Client: The target is a putative pterin-4-alpha-carbinolamine dehydratase from Phycisphaerae: MANKLSSDEINTKMSRIPHWSRSGDLIERTFVFPDFIASMRFVNQISIEAERTQHHPDILVKYNKVTLGYSTHDAGGLTFKDFDGAIAADAACGI

The starting nanobody, numbered sequentially like the target, is: EVQLAESGGGLVEPGGSLRLSCAASGRSVSEMFIGWGRQAPGKQRELVATIASDGNTLYVDSVKGRFTISRDNAKNTVYLQMNSLKPEDTAVYYCNALWAVSDGYISASWGQGTQVTVSS

Predicted complex (target, then binder):
Amino acid sequence: MANKLSSDEINTKMSRIPHWSRSGDLIERTFVFPDFIASMRFVNQISIEAERTQHHPDILVKYNKVTLGYSTHDAGGLTFKDFDGAIAADAACGI
Amino acid sequence: EVQLAESGGGLVEPGGSLRLSCAASGRSVSEMFIGWGRQAPGKQRELVATIASDGNTLYVDSVKGRFTISRDNAKNTVYLQMNSLKPEDTAVYYCNALWAVSDGYISASWGQGTQVTVSS
Repeated sequence: MANKLSSDEINTKMSRIPHWSRSGDLIERTFVFPDFIASMRFVNQISIEAERTQHHPDILVKYNKVTLGYSTHDAGGLTFKDFDGAIAADAACGI
Repeated sequence: EVQLAESGGGLVEPGGSLRLSCAASGRSVSEMFIGWGRQAPGKQRELVATIASDGNTLYVDSVKGRFTISRDNAKNTVYLQMNSLKPEDTAVYYCNALWAVSDGYISASWGQGTQVTVSS
């Protein structure tokens, strides 16, 4: 079971994902793609990773824009899983 | 709740063919973005082919011309026809579905996977 991160730990991990923003217990990024098909291909990659790790983001698709939001509800705050998810999402974006 | 069941995997010689099936329940395949992914031993899972709700298809370069994704709305099933199989196609193949639930949010479901082995 992943434990809630401290503020210092969160600050350190946020420095590793500079394109993401934090709002309370949520970290978010909006990805922009050339077209809708590219957006959906990215969403497919995210769903693959989410199933592998059993940690699922909120996924919002607006045409060529995809917003991912990671949070860990049952920990009452952000955990390492949220940051690992963000790192994996940034890596998948290079596709 | 959308559930997916894959079938049709097996052992086949190089150059052979297999047809994978992904039977869906809970929602029509015509309302979802359906795809096939695969994961070979020691490799990252990769997307293989997709079919959008409007019927638009997309393939990764390594399978273009050899694999065909299609769907049968009456059977609520999506197929992956795999021809000219190569040893590097050996993997567990997973079916997935994406659909909108509200205000642009996307839900996903995955099958349990079906093993495809291409032995030389």

Consultant: Every structure and outcome here is a computed prediction rather than a measurement.

Client: The binder's Ile34 in CDR1 has no stable target contact, and Thr50 in CDR2 grazes target Asn44. If the starting design acquires I34M/T50Q, which way does binding move?

Consultant: Sharply upward, the prediction says, so this becomes the running best. Met34 makes no stable contact either, while Gln50 brushes target Met40, Arg41 and Asn44. Binder Phe33 gains contact with target Ile37, and binder Leu47 with target Ile48. The nanobody may sit better against this helix, though neither mutation can be credited alone.

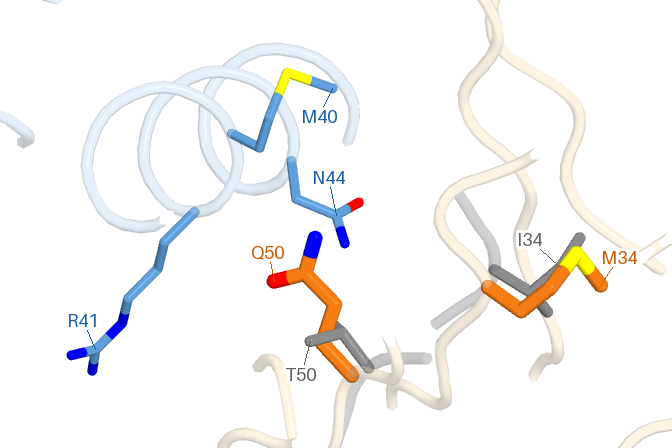
I34M/T50Q near target Met40, Arg41 and Asn44, with old side chains gray, new ones orange and target residues blue. Dashes in these pictures mark polar contacts in a single prediction; a bond that most other predictions lack is treated as absent in the text.

Client: Binder Ala52 in CDR2 skims target Ile37. In CDR3, Ile106 lies against target Ile59 and Val61, with a backbone hydrogen bond to Ile59. Summarise the binding consequence of A52I/I106V.

Consultant: Essentially unaltered binding is predicted, so the running best stays. Ile52 rests on target Ile37, while Val106 keeps the hydrogen bond and Val61 contact but loses the Ile59 packing. Binder Phe33 and Leu58 lose target Ile37 and Arg41, respectively. Gains and losses may cancel.

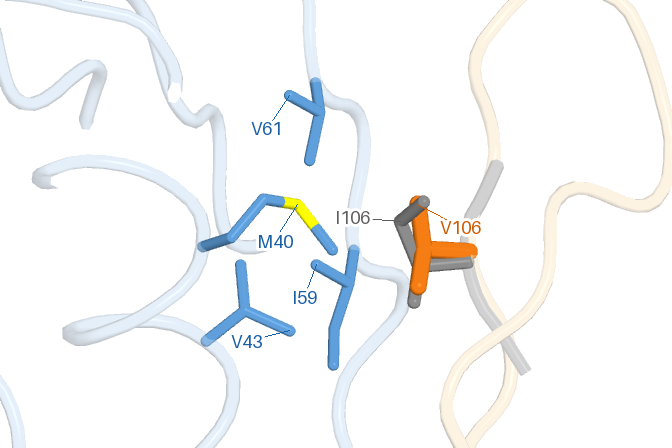
I106V beside target Met40, Val43, Ile59 and Val61.

Client: In CDR3, Gly104 shares a backbone hydrogen bond with target Val61, and Tyr105 leans on target Leu60. With G104F/Y105K, is binding tightened or loosened?

Consultant: Loosened, by the look of the prediction. Phe104 keeps the bond and presses against target Val61 and Lys62. Lys105 retains Leu60 and forms a salt bridge with target Asp58, but binder Phe33 loses target Ile37. Added bulk along the target strand may shift the binder, outweighing the new contacts.

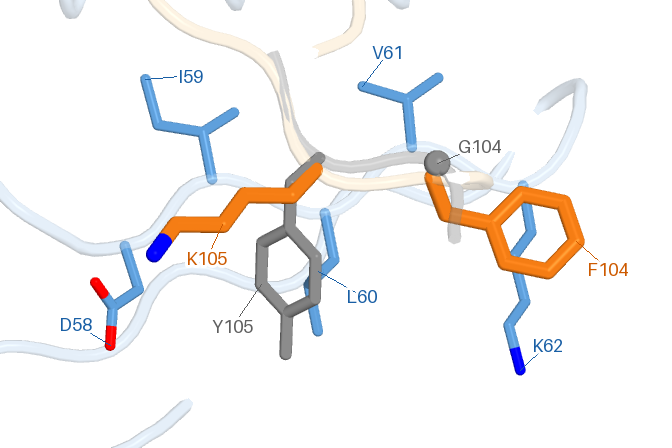
G104F/Y105K alongside target Asp58 through Lys62.

Client: Y105R changes only that binder tyrosine on target Leu60. Is binding diminished in this variant?

Consultant: No, predicted binding is about level, and the running best keeps tyrosine. Arg105 only brushes target Asp58, Ile59 and Leu60, which suggests that an aromatic ring is dispensable here.

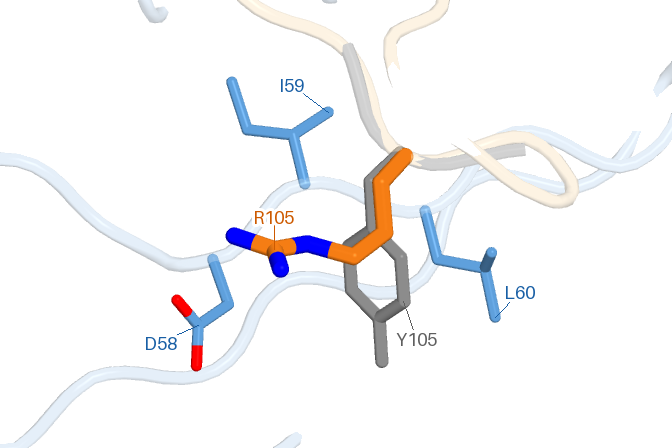
Y105R with target Asp58, Ile59 and Leu60.

Client: Binder Ile106 meets target Ile59 and Val61, and Ala108, also in CDR3, just reaches target Ser47. Does I106V/A108R give better affinity than the running best has?

Consultant: No, far poorer predicted affinity. The binder cannot be placed reliably, so there are no new contacts to read. Since Val106 also appears in a neutral variant, suspicion falls on arginine, perhaps too large for the space beside Ser47, but this pair does not isolate it.

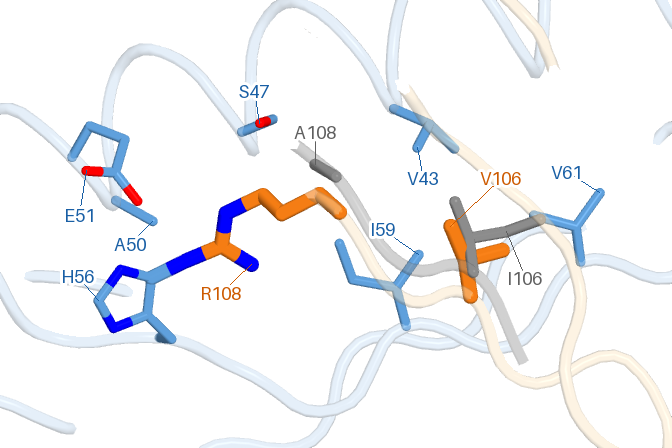
I106V/A108R among target residues including Ser47, Glu51, Ile59 and Val61.

Client: Phe33 in CDR1 sits against target Phe36, Ile37 and Met40. Supposing the running best acquires F33Y, where does binding go?

Consultant: Downward, according to the prediction. Tyr33 keeps Phe36 and Met40 but loses Ile37. The added hydroxyl probably suits this nonpolar patch poorly, since burying a polar group without a partner is costly.

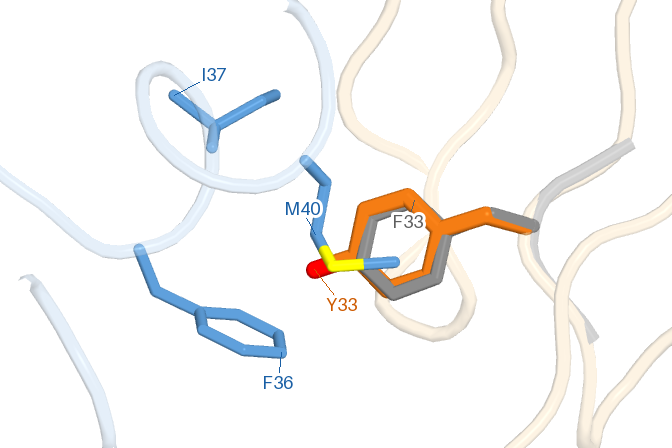
F33Y facing target Phe36, Ile37 and Met40.

Client: F33L/G104R replaces that same binder ring, along with the glycine bonded to target Val61. What is the consequence for binding, in brief?

Consultant: Greatly reduced binding is predicted, with no dependable arrangement of the complex. Losing the ring or crowding the strand could each be responsible, and this variant cannot separate them.

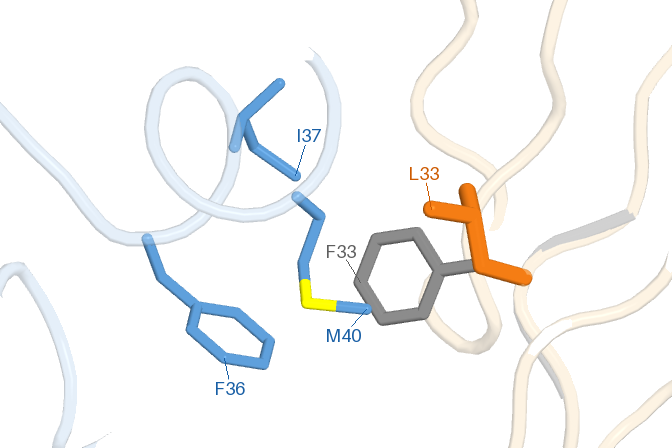
F33L overlaid on the earlier design's pose, with target Phe36, Ile37 and Met40.

Client: Take F33L alone, at the binder's contact with target Phe36, Ile37 and Met40. Does it tighten or loosen binding?

Consultant: It loosens modelled binding severely, and again no clear placement emerges. This mutation is therefore damaging without G104R. Leucine is hydrophobic too, so the patch seems to need phenylalanine's broad, flat shape as well.

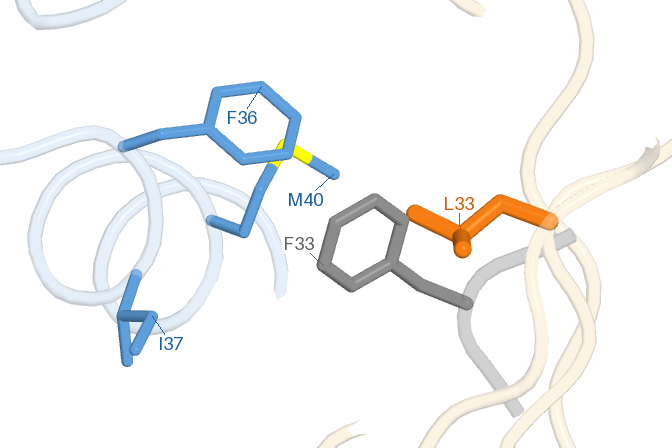
F33L next to target Phe36, Ile37 and Met40.

Client: Binder Ala52 lightly meets target Ile37, while Leu98 in CDR3 nestles against target Met40, Val43 and Asn44. Is binding diminished in the A52V/L98V variant?

Consultant: Yes, heavily diminished in the prediction, leaving the binder's position uncertain. The shorter Val98 may fail to reach the helix. A neutral variant carries isoleucine at position 52, making L98V the likelier cause, though that is unproven.

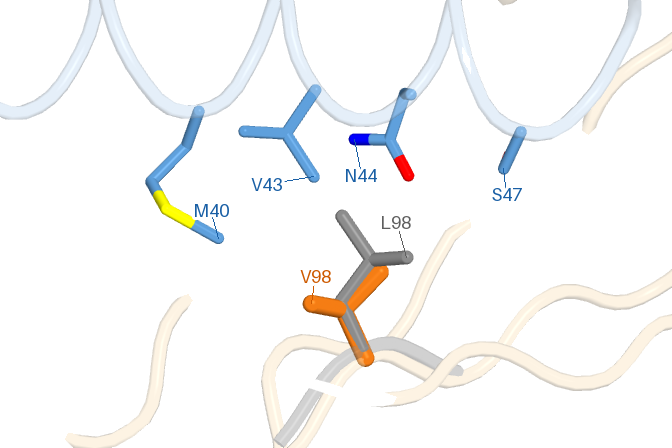
L98V with target Met40, Val43, Asn44 and Ser47.

Client: Binder Gln50 skims target Met40, Arg41 and Asn44, and binder Tyr105 rests on target Leu60. Does Q50D/Y105T improve on the affinity of the running best?

Consultant: No, much poorer affinity is expected. Asp50 has no lasting contact, and Thr105 only grazes target Ile59 and Leu60. Aspartate may be too short, or costly to bury, despite the nearby positive Arg41. Threonine could share the blame.

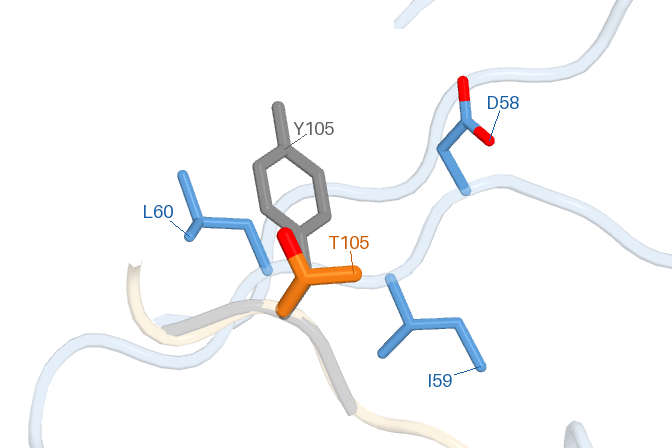
Y105T near target Asp58, Ile59 and Leu60.

Client: Binder Gly104 pairs with the backbone of target Val61. If the running best takes on G104D, which direction does binding move?

Consultant: Downward, as modelled. Asp104 preserves the bond and adds contact with target Leu60 and Lys62, while binder Tyr105 gains target Asp58. These contacts do not explain the decline. Possibly the loop depends on a backbone shape that glycine adopts most easily.

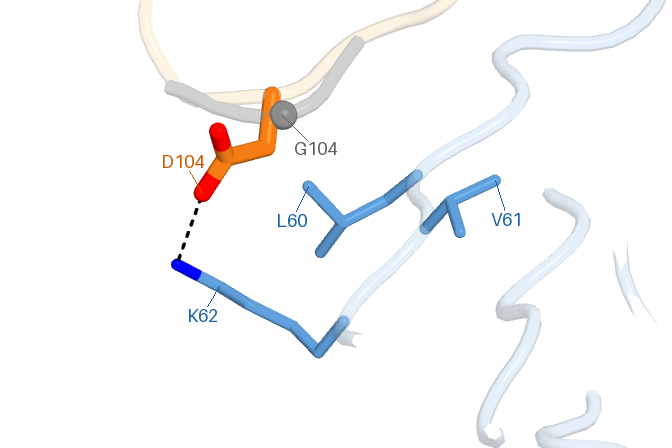
G104D beside target Leu60, Val61 and Lys62.

Client: Asn96 in CDR3 hydrogen-bonds to target Asn44. Sum up what N96L does to binding.

Consultant: Much weaker predicted binding, without a trustworthy docked structure. Leucine is similar in size, but its side chain cannot form hydrogen bonds, so Asn44 probably needs a polar partner here.

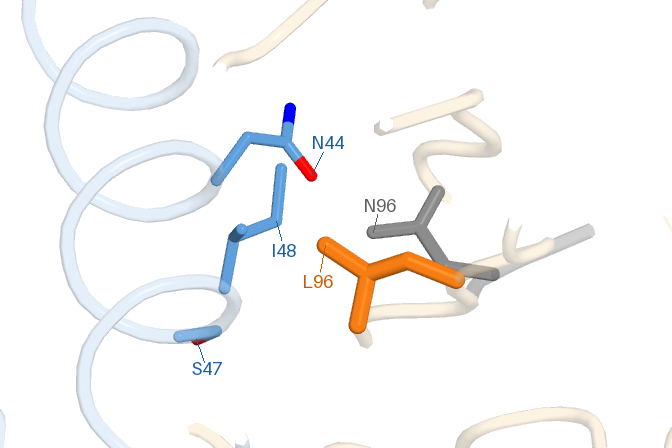
N96L with target Asn44, Ser47 and Ile48.

Client: Back to binder Phe33, on target Phe36, Ile37 and Met40. Is binding tighter or looser with F33M?

Consultant: Far looser, going by the prediction. Met33 holds only Met40. A flexible nonpolar chain apparently cannot cover this patch as the rigid ring does.

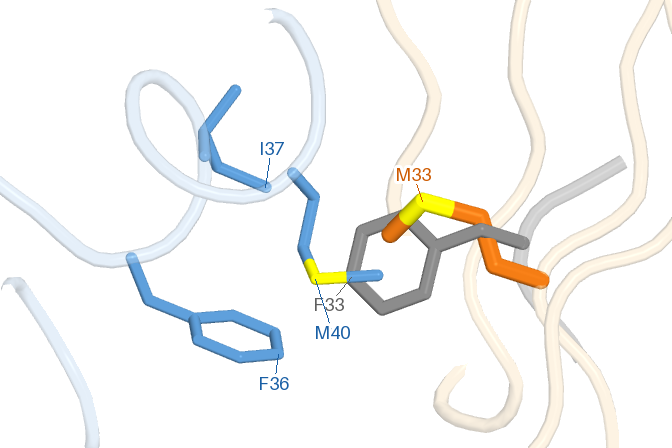
F33M opposite target Phe36, Ile37 and Met40.

Client: Binder Ala108 makes only glancing contact with target Ser47. Does A108P diminish binding?

Consultant: No, predicted binding is enhanced, and A108P joins I34M/T50Q in the running best. Pro108 sits snugly against Ser47, although binder Leu58 loses target Arg41. Proline's compact ring may fill a small gap that cannot take arginine, and it may also stiffen CDR3.

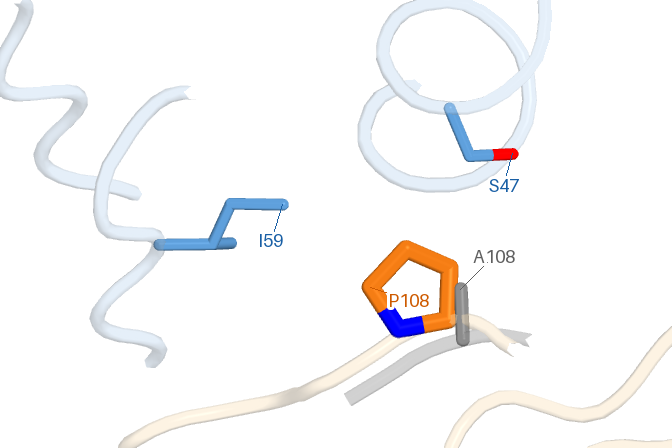
A108P near target Ser47 and Ile59.

Client: Asp103 in CDR3 brushes target Leu60 and Lys62. Does D103Q give better affinity than this new running best has?

Consultant: No, computed affinity is about equal, so aspartate stays. Gln103 grazes only Leu60. Any attraction between the aspartate and Lys62 seems to contribute little.

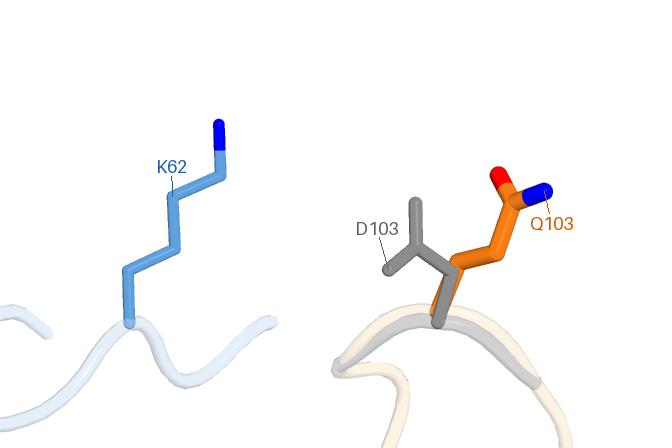
D103Q with target Lys62.

Client: Binder Tyr105 still lies on target Leu60. Were the running best to acquire Y105H, which way would binding move?

Consultant: Probably nowhere; the prediction stays flat, and the mutation is not kept. His105 also rests on Leu60. As with arginine, the position appears to tolerate a different sizeable side chain.

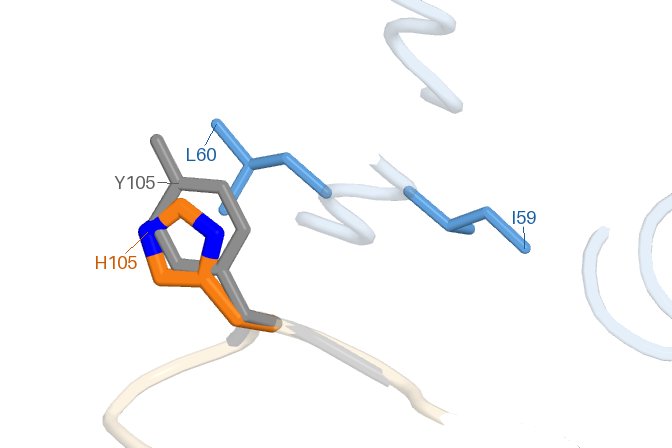
Y105H beside target Ile59 and Leu60.

Client: In the running best, Phe33 now rests on target Met40, and Gly104 keeps its bond to target Val61. How would you summarise binding for F33Y/G104I?

Consultant: Sharply reduced, as computed, with no reliable binding geometry. Tyrosine is already unfavorable alone, and branched isoleucine may restrict the backbone where glycine leaves it free. How much each contributes is unclear.

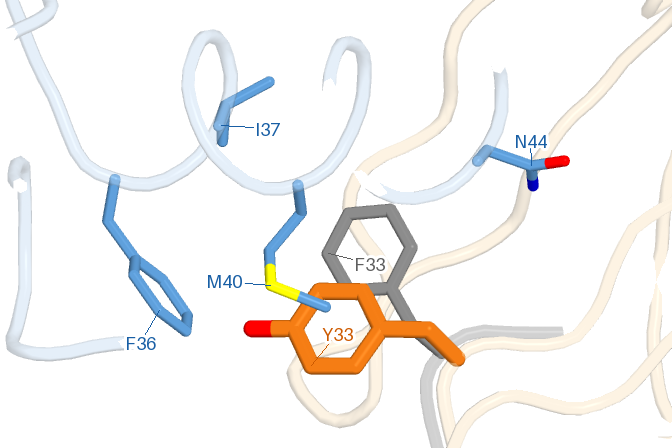
F33Y with target Phe36, Ile37, Met40 and Asn44.

Client: Leu58 in CDR2 now contacts target Ile37. With L58G, is binding tightened or loosened?

Consultant: Seemingly neither, in the prediction, so leucine remains. Gly58 has no persistent target contact, suggesting that the leucine's contact is peripheral.

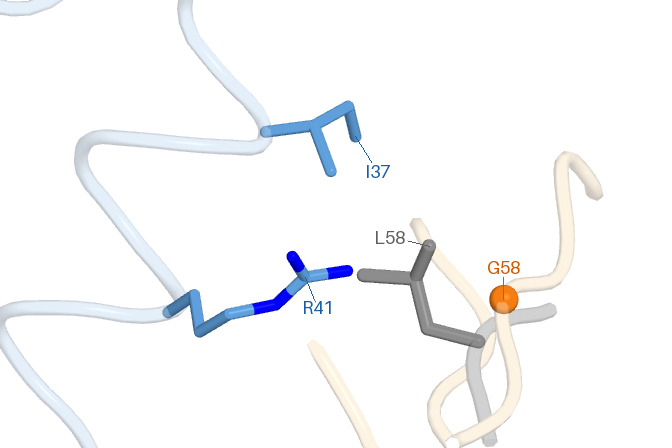
L58G near target Ile37 and Arg41.

Client: Which design is best overall?

Consultant: The I34M/T50Q/A108P variant, predicted to bind far better than the start, with moderate confidence in its interface: EVQLAESGGGLVEPGGSLRLSCAASGRSVSEMFMGWGRQAPGKQRELVAQIASDGNTLYVDSVKGRFTISRDNAKNTVYLQMNSLKPEDTAVYYCNALWAVSDGYISPSWGQGTQVTVSS

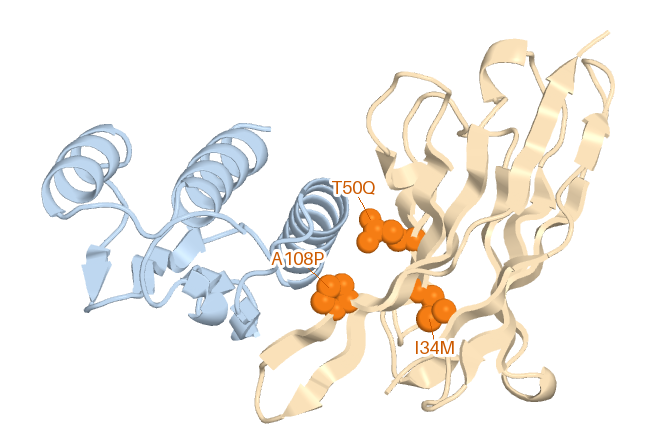
The final complex, with the target pale blue, the binder pale orange and the I34M/T50Q/A108P side chains as orange spheres.

Client: What does this target want from a binder?

Consultant: The predictions favor gripping a helix and a neighboring strand together. On the helix, they favor binder Phe33 against target Met40, binder Leu98 against Met40, Val43 and Asn44, a polar Asn96 bonding to target Asn44, and a compact Pro108 at target Ser47. The binder's Met34 and Gln50 are favored as a pair. Framework Arg45, Leu47 and Trp110 gather around target Ile48, with Trp110 also hydrogen-bonding to target Ser47, though no variant tests them.

Along the strand, the predictions favor backbone hydrogen bonds from binder Gly104 to target Val61 and from a nonpolar binder residue at 106 to target Ile59. Binder positions 58, 103 and 105 allow some variation. The changes to avoid are swapping Phe33 for tyrosine, leucine or methionine, making position 96 nonpolar, and giving position 104 a side chain. Val98, Asp50 and Arg108 in the binder also look unfavorable, though only paired mutations implicate them.